# A minibinder against a hemerythrin family protein from Undibacterium

The target, a hemerythrin family protein from Undibacterium or possibly one domain of it, has the sequence: MSVHDSMIDEDHKTLIGMVNELHDAADLGQDYITLSNILHRLATYTQEHFQREEDLMKSIAYPRFKAHKEQHKKLLERVTDLQKELNRARELVAIETAELLRFWLTSHILLSDKHLAETLHGTLVMSKTEQLPTTD

The starting design, an 86-residue minibinder, has the sequence: SGDEEAEIARNVKEFDELINEMSDQIPPDMIAYLKRKFRIAMELQGIPLMKTIIWVIQQYEDSPERRRLLAFLRRVLAMLERKEAQ

The site is a mostly helical surface between target residues Q71 and S107, with a loop around A89 and R90. All structures and outcomes here come from computational prediction, and real binding may behave differently. Each mutant carries one mutation in the binder and is compared with the working design, the best found up to that point.

## Helices 3 and 4 and the loop after helix 2

The first mutation is K to R at position 51, in binder helix 3. The starting design cannot be placed reliably on the target, so the lysine has no assignable contacts. The change is predicted to be advantageous, and this mutant becomes the working design. The complex now has a defined arrangement, with R51 forming a salt bridge to target E85. Both residues are positive, but arginine reaches slightly farther, and its flat guanidinium group probably pairs better with the carboxylate.

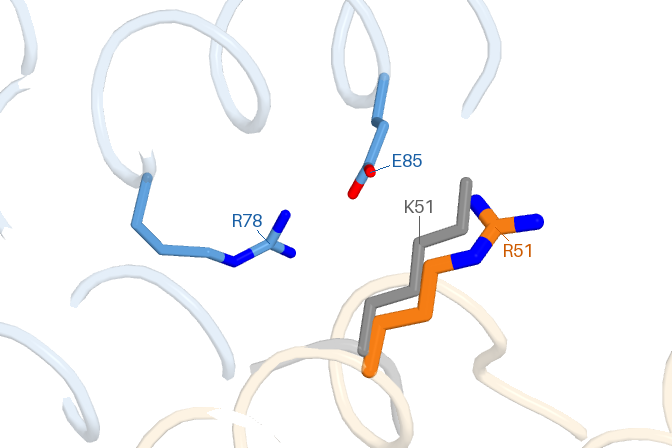
K to R at position 51 beside target R78 and E85, with the old side chain in gray, the new one in orange and target residues in blue. Here and below, any dashes link polar atoms that lie close in one sampled model; a bond that most other predictions lack is treated as absent in the text.

In helix 4, binder E65 makes no consistent contact with the target. Changing E to R at position 65 is predicted to be damaging. The model loses confidence in where the binder sits, a result the contacts do not explain.

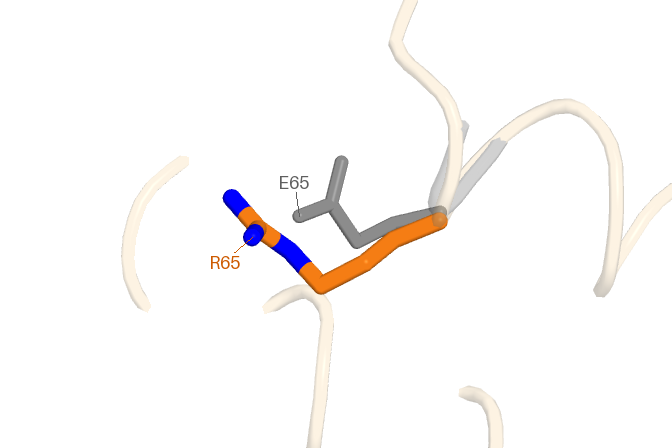
E to R at position 65, with no target residue near enough to be drawn.

The next mutant has G to R at position 46, in a binder loop where glycine only grazes target V93. The prediction is severely damaging, with no dependable binding orientation. The loop may need backbone angles that glycine adopts most easily, or there may be no room for a long side chain.

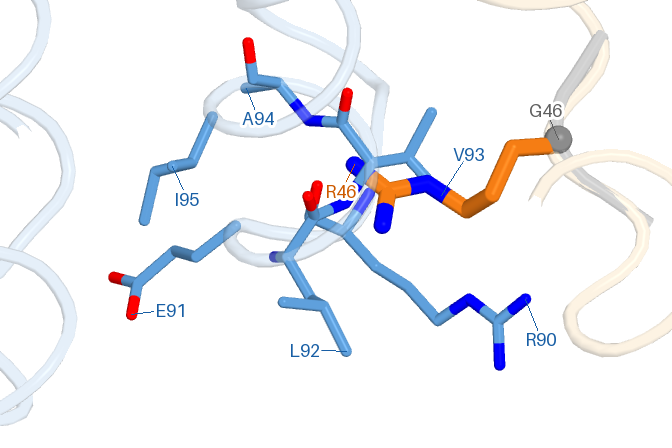
G to R at position 46, overlaid on the earlier design's pose, with target residues R90 to I95.

Binder L44, in helix 2, rests against target L92 and V93, and its backbone hydrogen-bonds to target R90. L to Q at position 44 is predicted to be very damaging, leaving the placement uncertain. Glutamine can offer the same backbone bond, so the likelier problem is a polar amide against two aliphatic side chains.

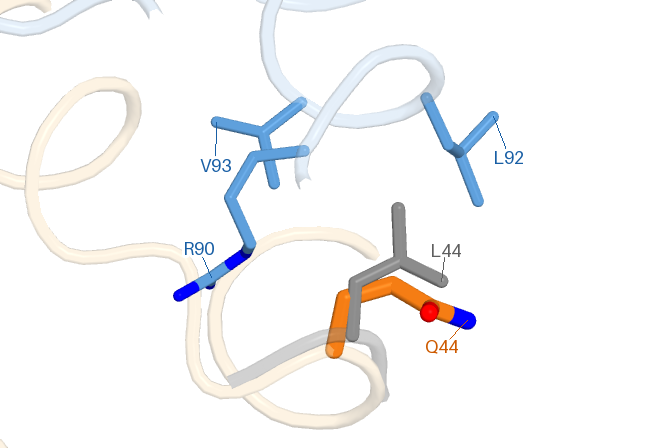
L to Q at position 44, with target R90, L92 and V93.

L to I at position 49 alters a helix 3 residue that lies against target E96, T97 and L100 and makes a backbone hydrogen bond to T97. A damaging effect is predicted, and the docking becomes ill-defined. The two residues are equally large and similarly hydrophobic, which suggests that shape matters: isoleucine branches nearer the backbone.

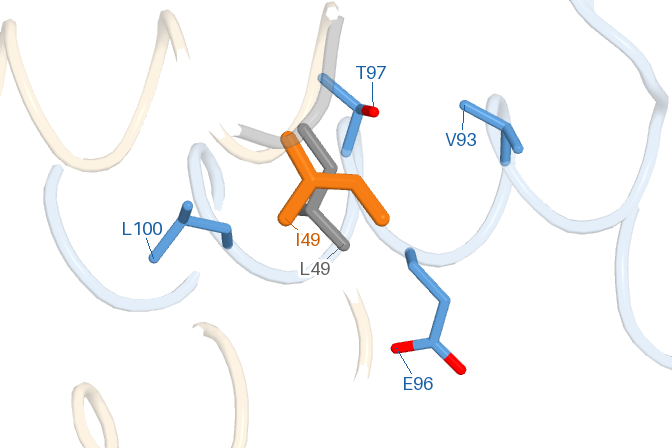
L to I at position 49, with target V93, E96, T97 and L100.

R to H at position 51 replaces the binder's salt-bridge partner for target E85. This is predicted to be strongly damaging. No trustworthy complex emerges, plausibly because histidine is shorter and mostly uncharged at neutral pH.

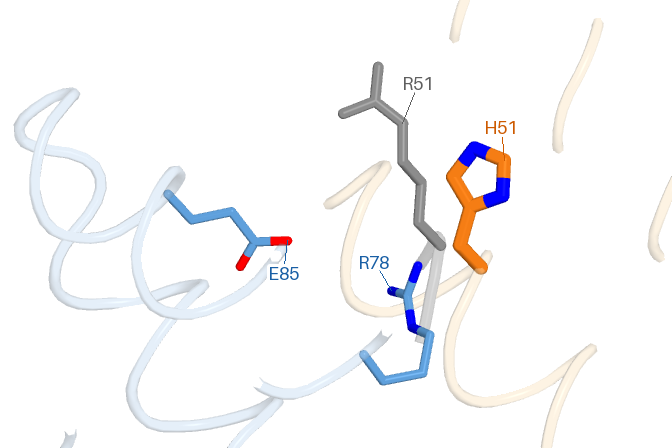
R to H at position 51, with target R78 and E85.

## Helices 2 and 3 along the middle of the site

Binder M30, in helix 2, contacts the aromatic rings of target F103 and W104. For M to V at position 30, the predicted effect is highly damaging, and the binder has no settled position. Methionine is long and flexible enough to mold itself to the rings, whereas valine probably falls short and is also less suited to a helix.

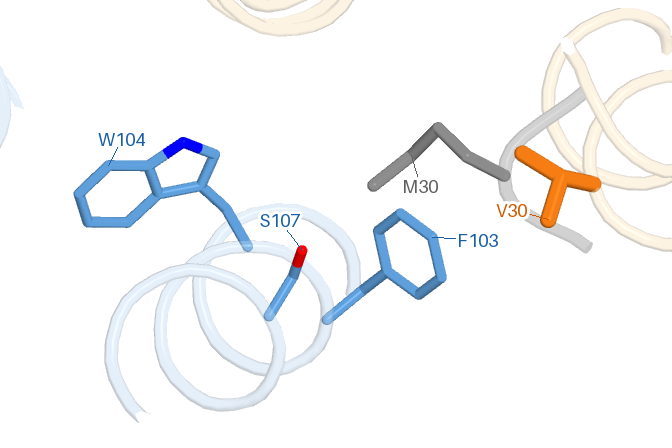
M to V at position 30, with target F103, W104 and S107.

One turn along, binder L34 meets target L100. L to R at position 34 is predicted to do serious damage, and the model cannot locate the binder with confidence. A charge in this hydrophobic contact would likely give up its water without finding a partner.

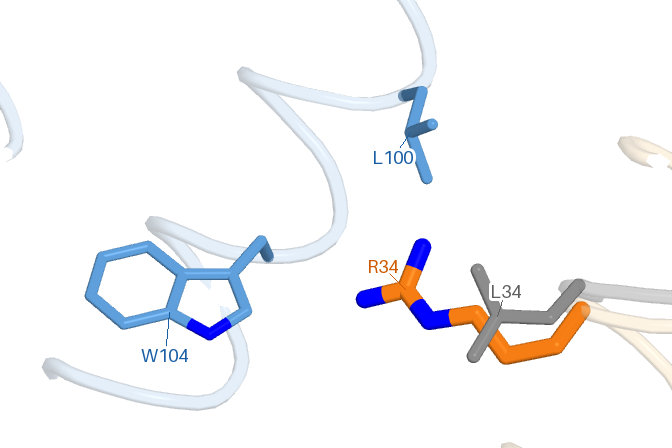
L to R at position 34, overlaid on the earlier design's pose, with target L100 and W104.

Another mutant carries R to F at position 51, where the working design pairs with target E85. It too is predicted to be severely damaging, with an unresolved binding mode. Phenylalanine has bulk and a flat face but no charge, which supports the view that the ion pair is what counts.

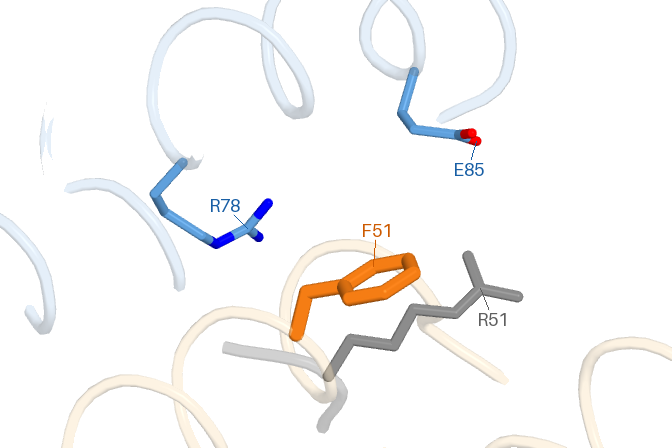
R to F at position 51, with target R78 and E85.

L to F at position 49 puts a ring where leucine touches target E96, T97 and L100. The prediction is very damaging, more so than for isoleucine. No reliable arrangement is found, perhaps because the rigid ring does not fit the space against the target helix.

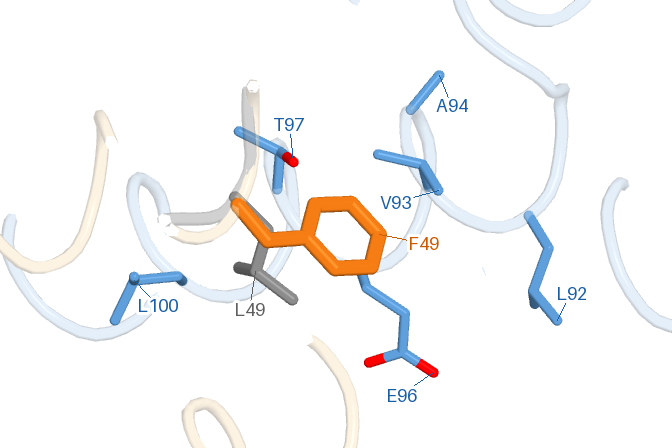
L to F at position 49, overlaid on the earlier design's pose, with nearby target residues including V93, E96, T97 and L100.

Binder W55, in helix 3, spreads across target K74, L75, R78, L101 and W104. Exchanging W to N at position 55 is predicted to be heavily damaging, and the interface is no longer well defined. A small amide presumably cannot replace an indole that covers both hydrophobic residues and the aliphatic stems of basic ones.

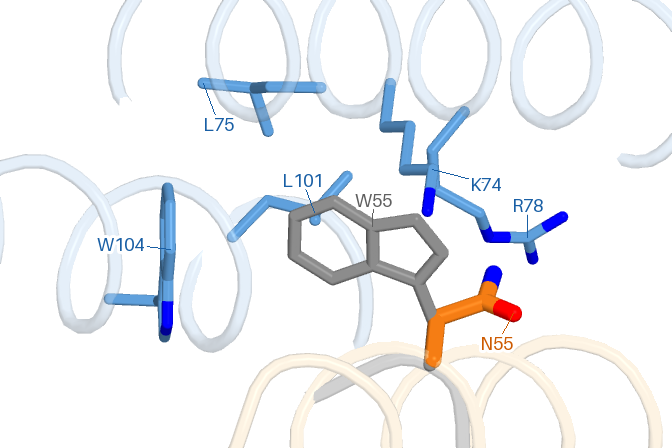
W to N at position 55, overlaid on the earlier design's pose, with target K74, L75, R78, L101 and W104.

L to M at position 49 offers an unbranched side chain in place of the leucine against target E96, T97 and L100. Substantial damage is predicted, and the binder's location is again in doubt. Since isoleucine, phenylalanine and methionine all do worse, this spot appears to select leucine's particular shape over hydrophobicity alone.

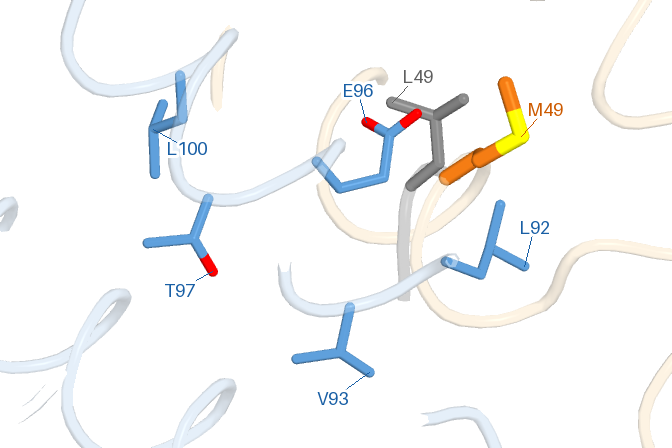
L to M at position 49, with target L92, V93, E96, T97 and L100.

## The rim of the interface

Binder P48, early in helix 3, touches target E85 and V93. P to V at position 48 is predicted to be advantageous and is carried into the working design. Valine keeps the contact with E85 and meets target T97 in place of V93. It may sit better between these residues, or removing the proline ring may let the helix adjust.

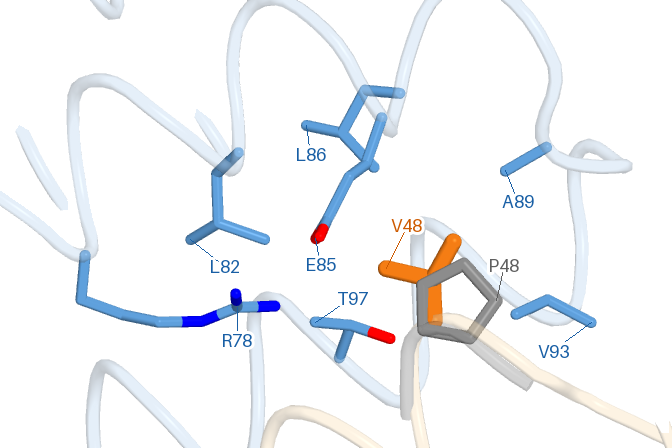
P to V at position 48, with nearby target residues including L82, E85, V93 and T97.

In helix 2, binder Y33 lies against target L100 and F103 and hydrogen-bonds to the backbone of target E99. The mutant with Y to E at position 33 has an advantageous prediction and becomes the working design. Glutamate retains only the contact with F103 and brings a negative charge near the acidic E99, so the target contacts do not account for the gain.

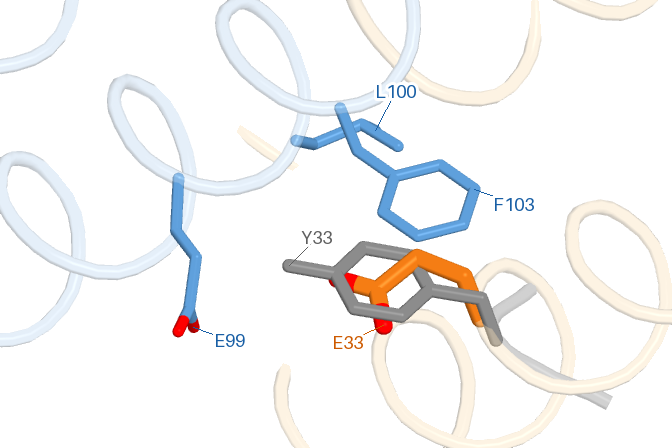
Y to E at position 33, with target E99, L100 and F103.

Binder Q59, late in helix 3, rests on target W104. Q to M at position 59 is predicted to be advantageous, and the working design takes it up. Methionine stays on W104 and also reaches target Q71 and K74. Nearby, binder W55 regains a contact with target L101, and the backbone of binder Q58 forms a hydrogen bond to K74. A nonpolar chain of similar length probably suits the tryptophan better and helps seat this end of the helix.

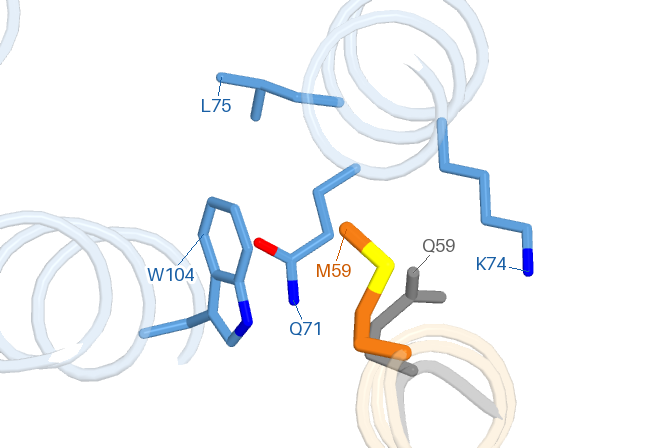
Q to M at position 59, with target Q71, K74, L75 and W104.

## The target-facing sides of helices 3 and 2

I to L at position 53 concerns a helix 3 residue that only brushes target L100. The mutation is predicted to be tolerated, with no clear gain, so the working design keeps isoleucine. Leucine makes fuller contact with L100, but binder L34 loses its own, suggesting that one contact is simply traded for another.

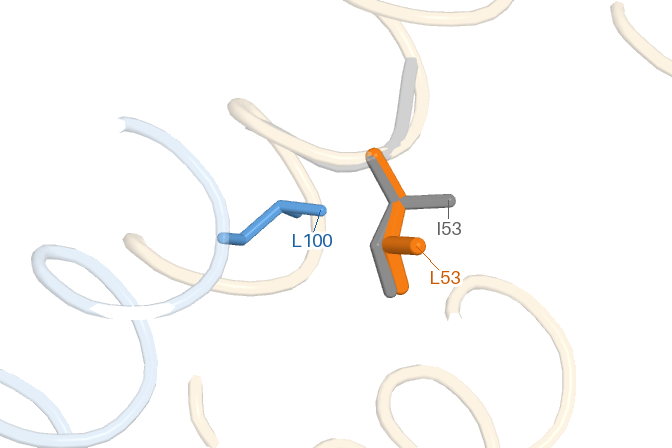
I to L at position 53, with target L100.

In the working design, binder W55 covers target K74, L75, R78, L101 and W104 and hydrogen-bonds to the backbone of K74. W to S at position 55 is predicted to be severely damaging. Serine touches only W104, and helix 2 shifts its contacts: binder D29 and E33 leave target F103, and binder M30 leaves target W104. New polar links join binder R36, K37 and Q45 to target E99, E96 and R90, respectively, without making up the loss. As with asparagine, the missing ring surface is the likely cause.

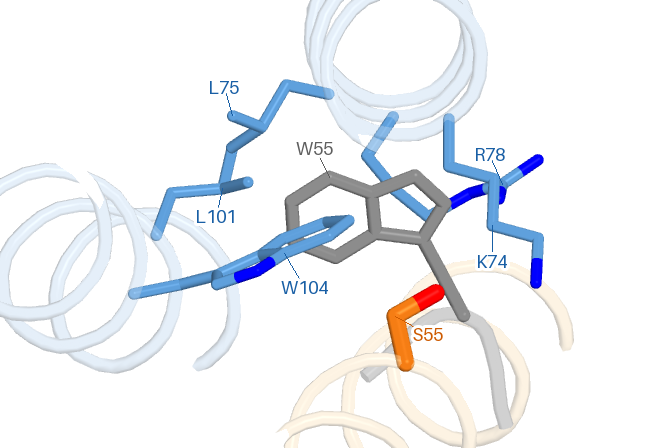
W to S at position 55, with target K74, L75, R78, L101 and W104.

R to N at position 51 substitutes an amide for the group that pairs with target E85. The predicted result is strongly damaging. Asparagine scarcely reaches target R78 and E85, and the backbone hydrogen bond from binder Q58 to target K74 disappears. Taken with lysine, histidine and phenylalanine, this points to a need for arginine's combination of reach, charge and geometry.

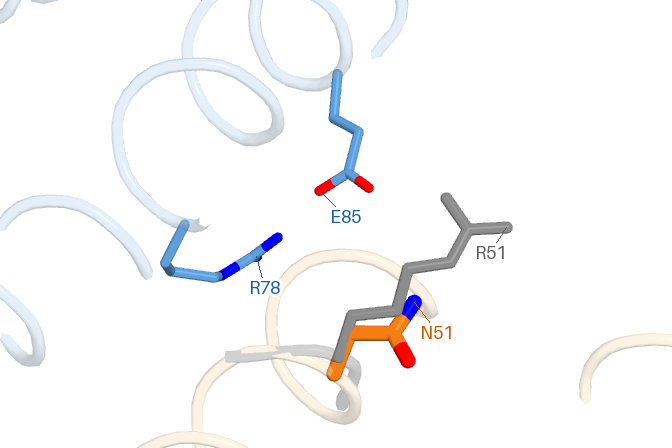
R to N at position 51, with target R78 and E85.

Binder D29, in helix 2, leans on target F103. D to M at position 29 is predicted to be tolerated, ranking about level with the working design, and is not adopted. Methionine touches the same ring and nothing new, so this position is probably too peripheral for added hydrophobicity to matter.

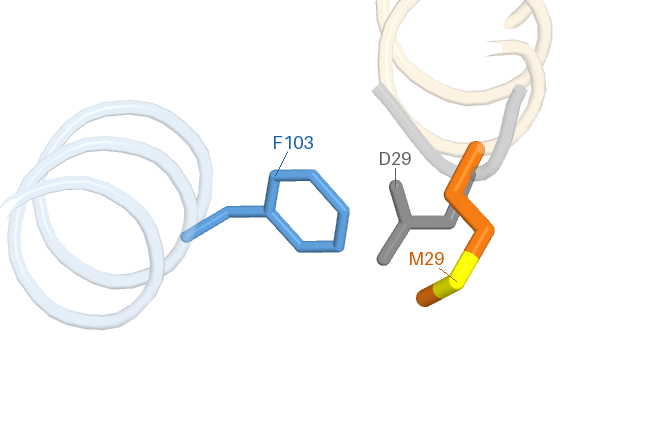
D to M at position 29, with target F103.

## What the target asks of a binder

The best design combines K to R at position 51, P to V at position 48, Y to E at position 33 and Q to M at position 59. It ranks far above the starting design, and its interface is predicted with confidence.

Its sequence is: SGDEEAEIARNVKEFDELINEMSDQIPPDMIAELKRKFRIAMELQGIVLMRTIIWVIQMYEDSPERRRLLAFLRRVLAMLERKEAQ

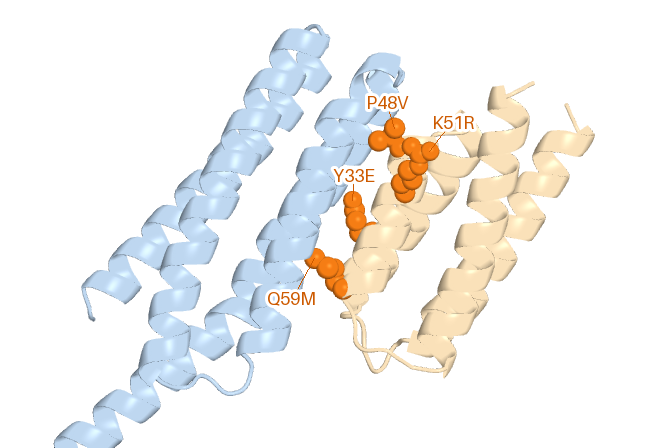
The whole final complex, with the target in pale blue, the binder in pale orange and the side chains that differ from the start as orange spheres.

The predictions favor a binder that lays two helices over the target's hydrophobic surface and adds ion pairs beside it. On helix 3, they favor tryptophan at position 55, spanning target K74, L75, R78, L101 and W104, and arginine at position 51, paired with target E85. Position 49 prefers leucine even to other hydrophobic residues, while valine at 48 and methionine at 59 improve on proline and glutamine.

On helix 2, the favored side chains are methionine at position 30 against target F103 and W104, leucine at 34 against target L100, and leucine at 44 against target L92 and V93. Binder K37 forms salt bridges with target E96 and E99, binder T52 hydrogen-bonds to target R78, and binder V56 contacts target L100 and W104, although no mutant tests these three. Positions 29 and 53 each accept the one alternative tried, and glutamate is favored over tyrosine at 33 for reasons that remain unclear.

The predictions argue against small polar residues at position 55, a shorter side chain at 30, polar or charged groups at 34 and 44, and short or neutral residues at 51. They also disfavor arginine in place of the loop glycine at 46 or the distant glutamate at 65.